Substitutions in a minibinder against a HEPN domain protein

The target was a HEPN domain-containing protein from Hyphomicrobiales.

Target sequence: MTLERNTLQAIAGAKLRDAELLFQNQRYSNAYYLFGYAAEIAIKSRISRLFQPDTIPDKKFVQDVYSHDLNRLIALAGLFSDLTQSRTASPIFDGHWSAVSDWNEASRYDMIDVFEATAMRNAMVDEEQGIFRWLQERW

Starting binder sequence: MTEAERRLERALERLYERYFGGPRDVRERFRPELEAQYAKEAADHIEGAVRAGVPRAEAERIAARVAERMRRRFARR

Here is the predicted structure of the unmutated complex.
């Protein structure tokens, strides 16, 4: 595990905790944004593990890493097959990924109500089938 | 209905669609799990509505009405 990877993992965990604090204080737009950002950073931590030190990443790879589309980032992380398998095995997990993957970086401009924030939180932190734990197990 | 009550109603409909909007065979195979998950998350939405000023009794009535309506709608799919 590289130093950059460890740092991204720590940041992802911190963002998840910050999102929970914001949610508990009824800051729903901010909580929604930070839950999604935690997922993005968690996926990016795994992308860093796939970097070959002696290769030059191509232009498409660099552009895709700056993407805020979680489905694209999952594919770059090499997790598309694992994600598909988990979604097929459980419609609950499938619903959680659907809720999380609606998030994008432009969501910081949205007025998110309590219900959207609640759905995102539940999808991210569900005890058995939460998206963040799923990412932690694979990052 | 108040605006908060309308938002609760729409959120519960979206929640139902998230778990029951897939293929019929998947829906029927996992029905107990999906119903339990919907009930758990619907309770969280009721708490959110109460925090937004909806009386609890009214939030619960809305949730019961939505669940019955959506159950009937998806029984025909």
């Amino acid at each position: 595990m590289t130093l950059e990877r460890n740092t991204l993992q720590a940041i992802a965990g911190a963002k998840l905790r910050d999102a929970e604090l914001l949610f508990q204080n009824q800051r729903y737009s901010n909580a929604y944004y930070l839950f999604g950002y935690a997922a993005e950073i968690a996926i990016k931590s795994r992308i860093s593990r796939l970097f070959q030190p002696d290769t030059i990443p191509d232009k498409k790879f660099v552009q895709d890493v700056y993407s805020h589309d979680l489905n694209r980032l999952i594919a770059l992380a090499g997790l598309f097959s694992d994600l598909t398998q988990s979604r097929t095995a459980s419609p609950i997990f499938d619903g959680h990924w659907s809720a999380v993957s609606d998030w994008n970086e432009a969501s910081r401009y949205d007025m998110i109500d309590v219900f959207e924030a609640t759905a995102m939180r539940n999808a991210m932190v569900d005890e058995e089938q939460g998206i963040f734990r799923w990412l932690q197990e694979r990052w | 209905m108040t605006e908060a009550e309308r938002r609760l109603e729409r959120a519960l409909e979206r929640l139902y669609e998230r778990y029951f909007g897939g293929p019929r065979d998947v829906r029927e195979r996992f029905r107990p799990e999906l119903e339990a998950q919907y009930a758990k998350e619907a309770a969280d939405h009721i708490e959110g509505a109460v925090r937004a000023g909806v009386p609890r009794a009214e939030a619960e009535r809305i949730a019961a009405r939505v669940a019955e309506r959506m159950r009937r709608r998806f029984a025909r799919r």

Every structure and outcome here came from computational prediction, with nothing measured at the bench.

Round 1 changed E to D at position 41 and P to S at position 55, and predicted affinity increased. In the binder's second helix, E41 had hydrogen-bonded to target H96 and rested against target N122, whereas the shorter D41 only grazed N122. Position 55, in a loop, had no lasting target contact with either residue. These contacts did not explain the gain, and neither substitution could be credited alone. Both were carried forward into the reference, meaning the best design so far.

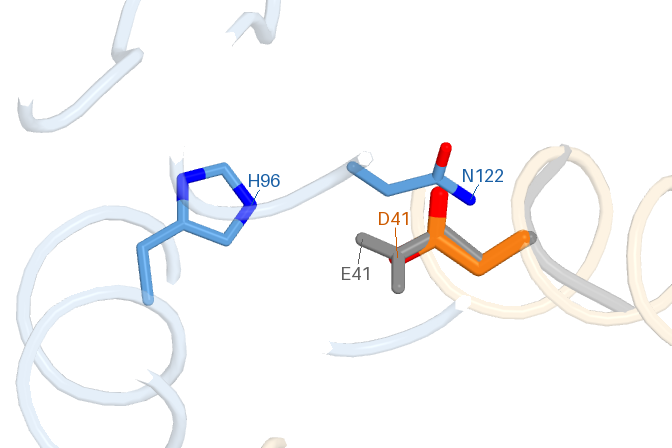
E to D at position 41 near target H96 and N122, with the old side chain in gray, the new one in orange and target residues in blue. Here and below, any dashes link polar atoms that lie close in one sampled model; the description keeps to bonds found in a majority of the models.

Round 2 combined R to E at position 18 with R to Q at position 51 and ranked far worse. R18, in the first helix, had lain against target G95 and A99. The binder now sat differently, with E18 hydrogen-bonding to the backbone of target S81 and D82, close to the negative charge of D82. In the second helix, Q51 lost the arginine's faint contact with target Q26 and Y28. The charge reversal may have disfavored the original placement, but it was not tested separately.

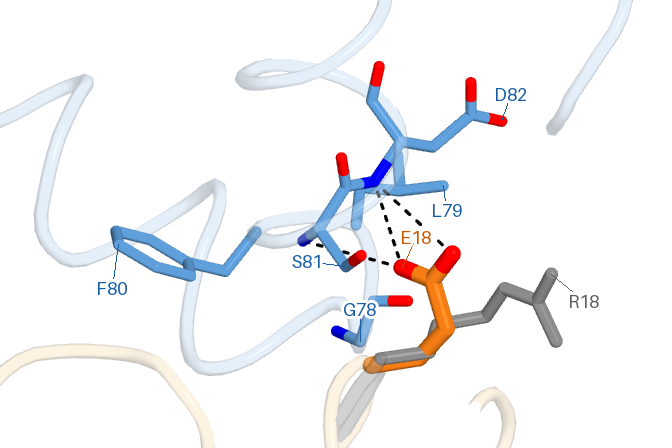
R to E at position 18 near target S81 and D82, with the old binder laid onto the new pose.

In round 3, R to Y at position 7 and F to L at position 30 were predicted to diminish binding sharply. R7 in the first helix had contacted target F115, and F30 in the second had covered target P91. The variant could not be placed reliably, so there were no new contacts to show which substitution mattered.

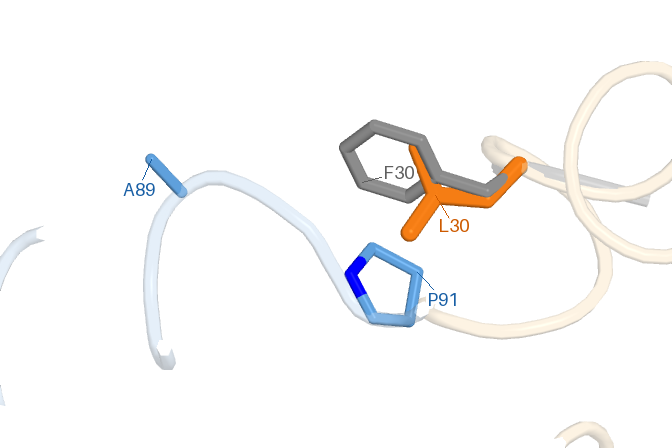
F to L at position 30 near target A89 and P91, with the variant laid onto the earlier pose.

Round 4 paired R to Y at position 7 with E to W at position 33 and scored far below the reference. E33, in the second helix, had only brushed target I92, and the variant's placement was again uncertain. Tyrosine at position 7 was common to both losses and may have fitted poorly beside target F115, although each partner substitution could have done its own damage.

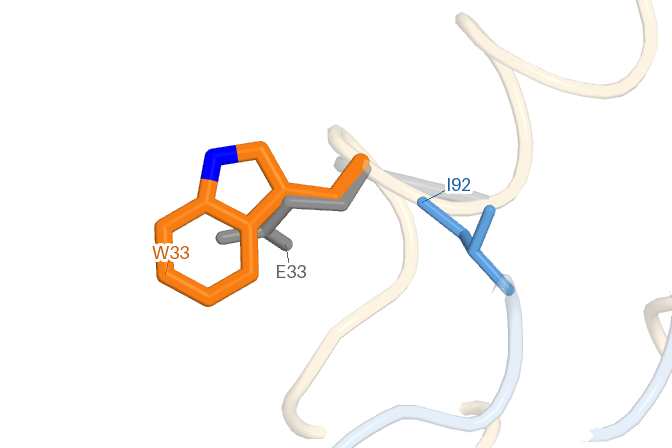
E to W at position 33 near target I92, with the variant laid onto the earlier pose.

Round 5 introduced R to P at position 7 and D to E at position 44, and the modelled interface improved. P7 kept the contact with target F115. In the second helix, E44 gave up the aspartate's hydrogen bond to target N122 and only skimmed T118 and N122, while binder D41 settled against N122. Proline's compact, nonpolar ring often sits well against aromatic side chains, which offered a plausible reason for the gain. This pair became part of the reference.

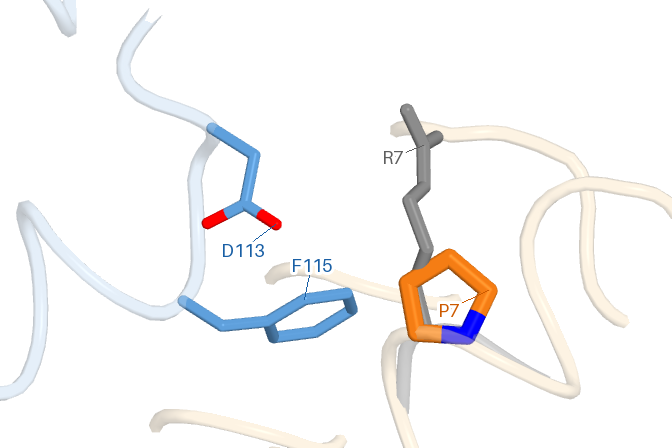
R to P at position 7 near target D113 and F115.

With L to V at position 8 and A to L at position 49 in round 6, predicted affinity decreased steeply. L8 and A49 had both met target F115, one from each binder helix, and the variant had no dependable placement. Shortening one side chain while enlarging the other may have spoiled the fit around that ring, even though both remained hydrophobic.

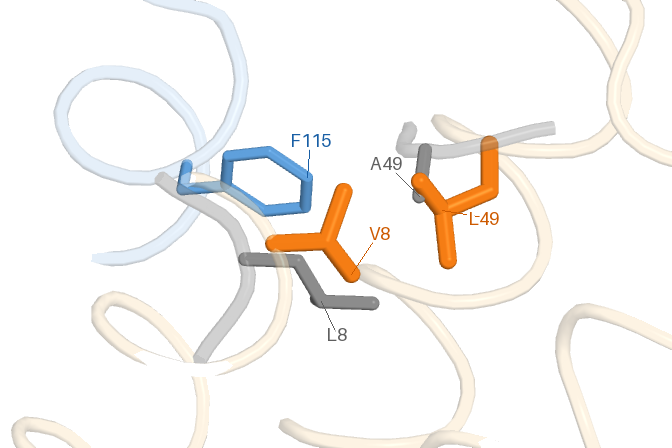
L to V at position 8 and A to L at position 49 near target F115.

Round 7 tried Y to H at position 19 with L to I at position 34 and ranked far worse. Y19, in the first helix, had leaned on target I92 and H96 and hydrogen-bonded to H96. L34, in the second, had touched target P91. No trustworthy complex emerged. A smaller, more polar ring or a differently branched side chain could each have loosened this patch.

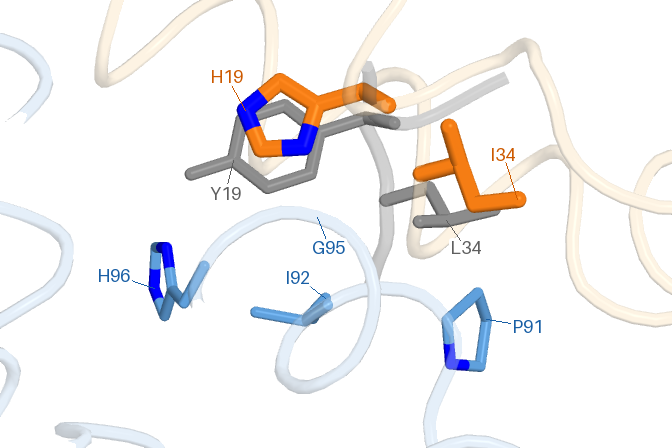
Y to H at position 19 and L to I at position 34 near target P91, I92, G95 and H96.

Round 8 changed P to R at position 7 and D to E at position 41, and the modelled interface deteriorated badly. In the reference, P7 met target F115 and D41 hydrogen-bonded to target N122, but the variant's contacts were too uncertain to read. Both incoming residues had been in the starting binder, which suggested that the intervening substitutions had changed what was tolerated.

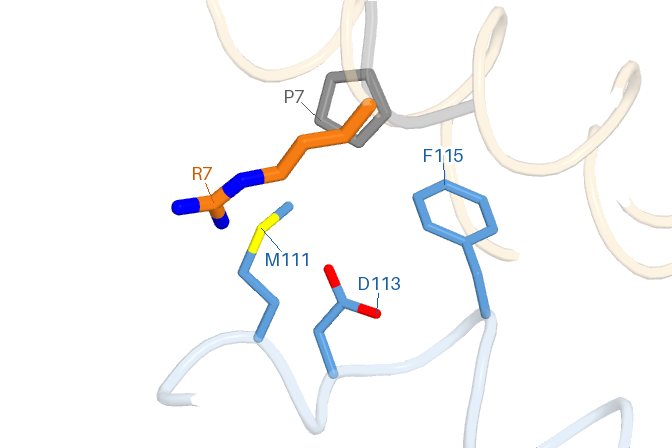
P to R at position 7 near target M111, D113 and F115.

Round 9 made a single substitution, F to L at position 30, which scored far below the reference. With the phenyl ring gone from target P91, the binder found no convincing position. Leucine is also hydrophobic, so the likely missing feature was a flat aromatic face against the proline. This substitution might therefore have been enough to account for round 3.

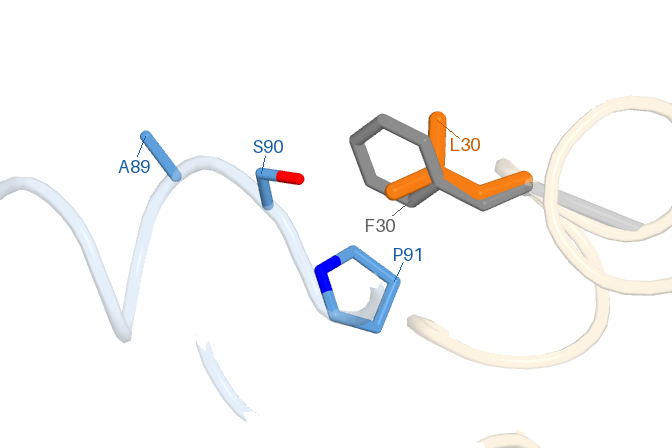
F to L at position 30 near target A89, S90 and P91, with the variant laid onto the earlier pose.

In round 10, F to Y at position 30 and E to D at position 44 left predicted affinity about unchanged. Y30 stayed on target P91 and added a hydrogen bond to the backbone of target A89, while D44 regained its bond to target N122. The result fitted an aromatic preference at position 30, but the added bonds brought no net gain and the pair was not kept.

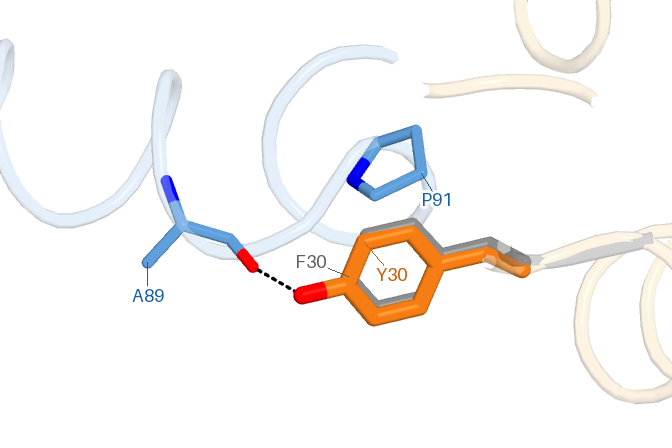
F to Y at position 30 near target A89 and P91.

Round 11, Y to F at position 19 with D to E at position 41, ranked about level with the reference, which stayed in place. F19 lost the hydrogen bond to target H96 but lay against I92, G95 and H96. E41 exchanged a hydrogen bond to target N122 for one to H96 and approached the like-charged target D126. Either the tyrosine hydroxyl was dispensable or the two substitutions offset each other.

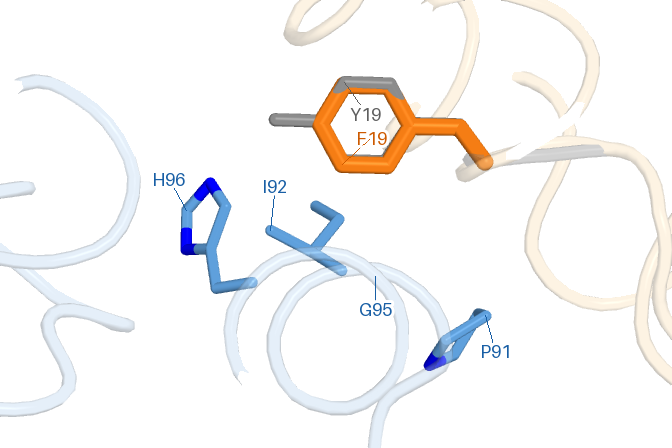
Y to F at position 19 near target P91, I92, G95 and H96.

Round 12 changed E to K at position 44, with essentially no effect on predicted binding. The glutamate's marginal contacts with target T118 and N122 gave way to a lysine near the positive target R121. E44 had probably contributed too little for its loss to matter, and the lysine was not adopted.

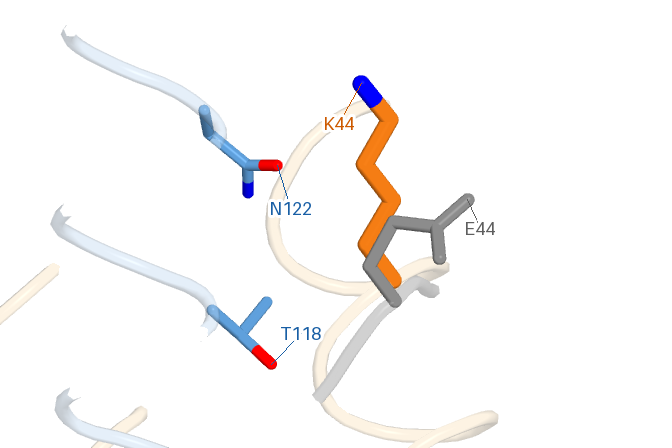
E to K at position 44 near target T118 and N122.

In round 13, P to R at position 7 alone was predicted to diminish binding greatly. The binder shifted to another pose, where R7 had no consistent target contact in place of the proline's contact with F115. This isolated the value of proline in this background. Arginine had reached target F115 in earlier designs, so proline probably supported that arrangement better without being the only way to form it.

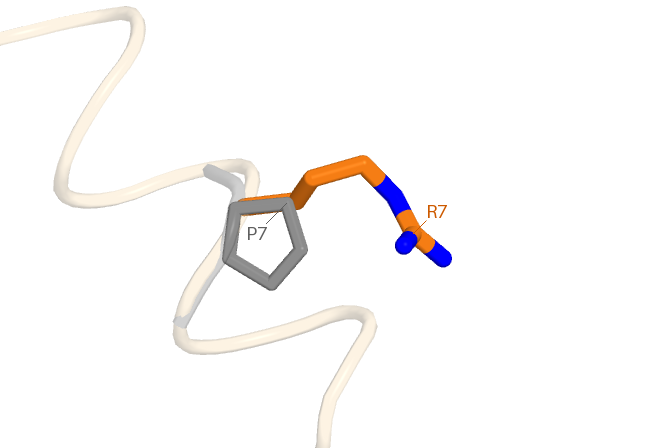
P to R at position 7, with the old binder laid onto the new pose.

Round 14 changed E to D at position 44 and was predicted to boost binding. The shorter side chain replaced glancing contacts with a hydrogen bond to target N122, and binder Y19 gained contact with target G95. Aspartate apparently held its carboxylate at a better distance, although no benefit had shown alongside Y30 in round 10, perhaps because the tyrosine offset it. The variant became the reference, and the result pointed to proline as the source of the gain in round 5.

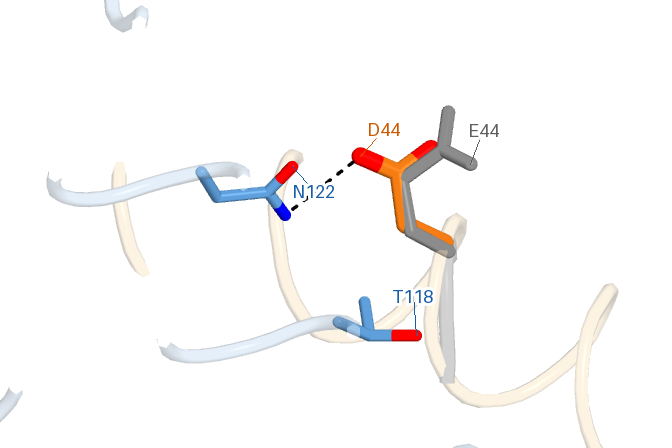
E to D at position 44 near target T118 and N122.

Round 15, R to A at position 31, scored about the same as the reference. Neither residue at this second-helix position made sustained contact with the target, consistent with the neutral result. The arginine stayed.

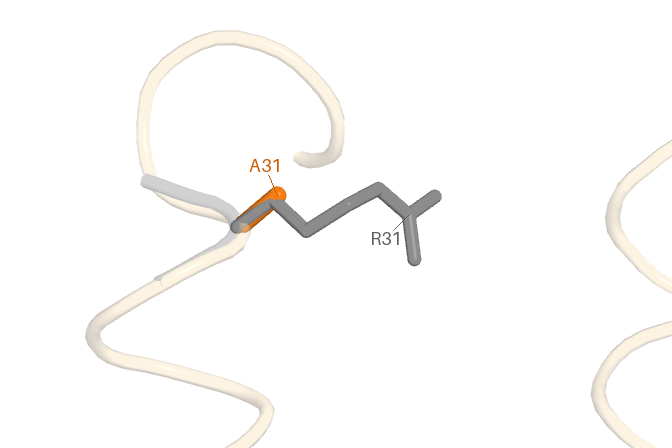
R to A at position 31 of the binder.

Round 16 combined Y to N at position 19 with D to L at position 44, and predicted affinity decreased sharply. The substitutions removed the ring lying on target I92, G95 and H96, along with the groups that hydrogen-bonded to target H96 and N122. The resulting placement was unreliable. Since position 44 had accepted glutamate and lysine, losing the ring seemed the likelier cause, though it was not isolated.

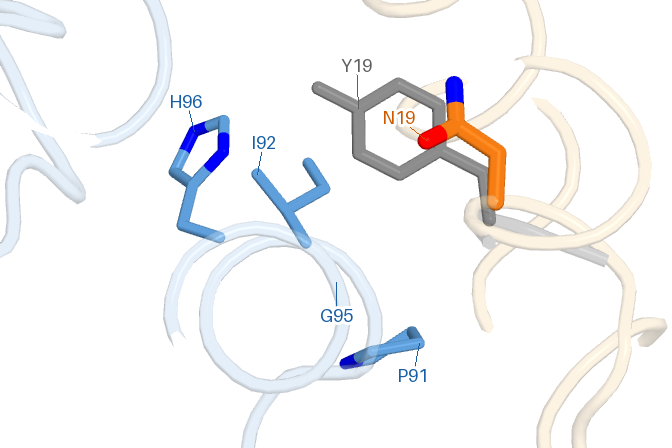
Y to N at position 19 near target P91, I92, G95 and H96.

The best design overall came from round 14. It carried R to P at position 7, E to D at position 41 and P to S at position 55, with position 44 back at its original aspartate. It ranked far better than the start, and its interface was predicted with confidence.

Final binder sequence: MTEAERPLERALERLYERYFGGPRDVRERFRPELEAQYAKDAADHIEGAVRAGVSRAEAERIAARVAERMRRRFARR

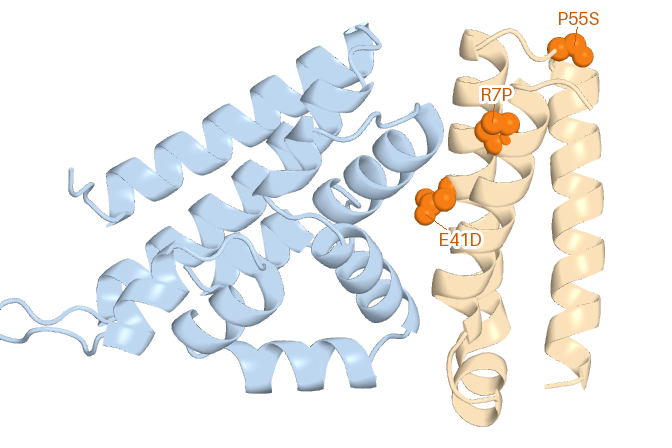
The final complex, with the target in pale blue, the binder in pale orange and side chains that differ from the start as orange spheres.

The predictions favored a binder that covered two largely nonpolar patches. Around target F115 sat binder P7, L8, A11, H45 and A49, with proline clearly preferred to arginine at position 7. Along target P91 to H96, they favored an aromatic ring at position 30, flanked by binder V26 and L34, and probably tyrosine or phenylalanine at position 19. On the polar side, short aspartates at binder positions 41 and 44 hydrogen-bonded to target N122, with firmer evidence for position 44. Binder R18 and K40 formed salt bridges to target D102 and D126, respectively.

The predictions argued most directly against leucine at position 30 and a return to arginine at position 7. On the weaker evidence of paired substitutions, they also disfavored tyrosine at position 7, smaller polar residues at position 19, a negative charge at position 18, and resizing positions 8 and 49 around target F115.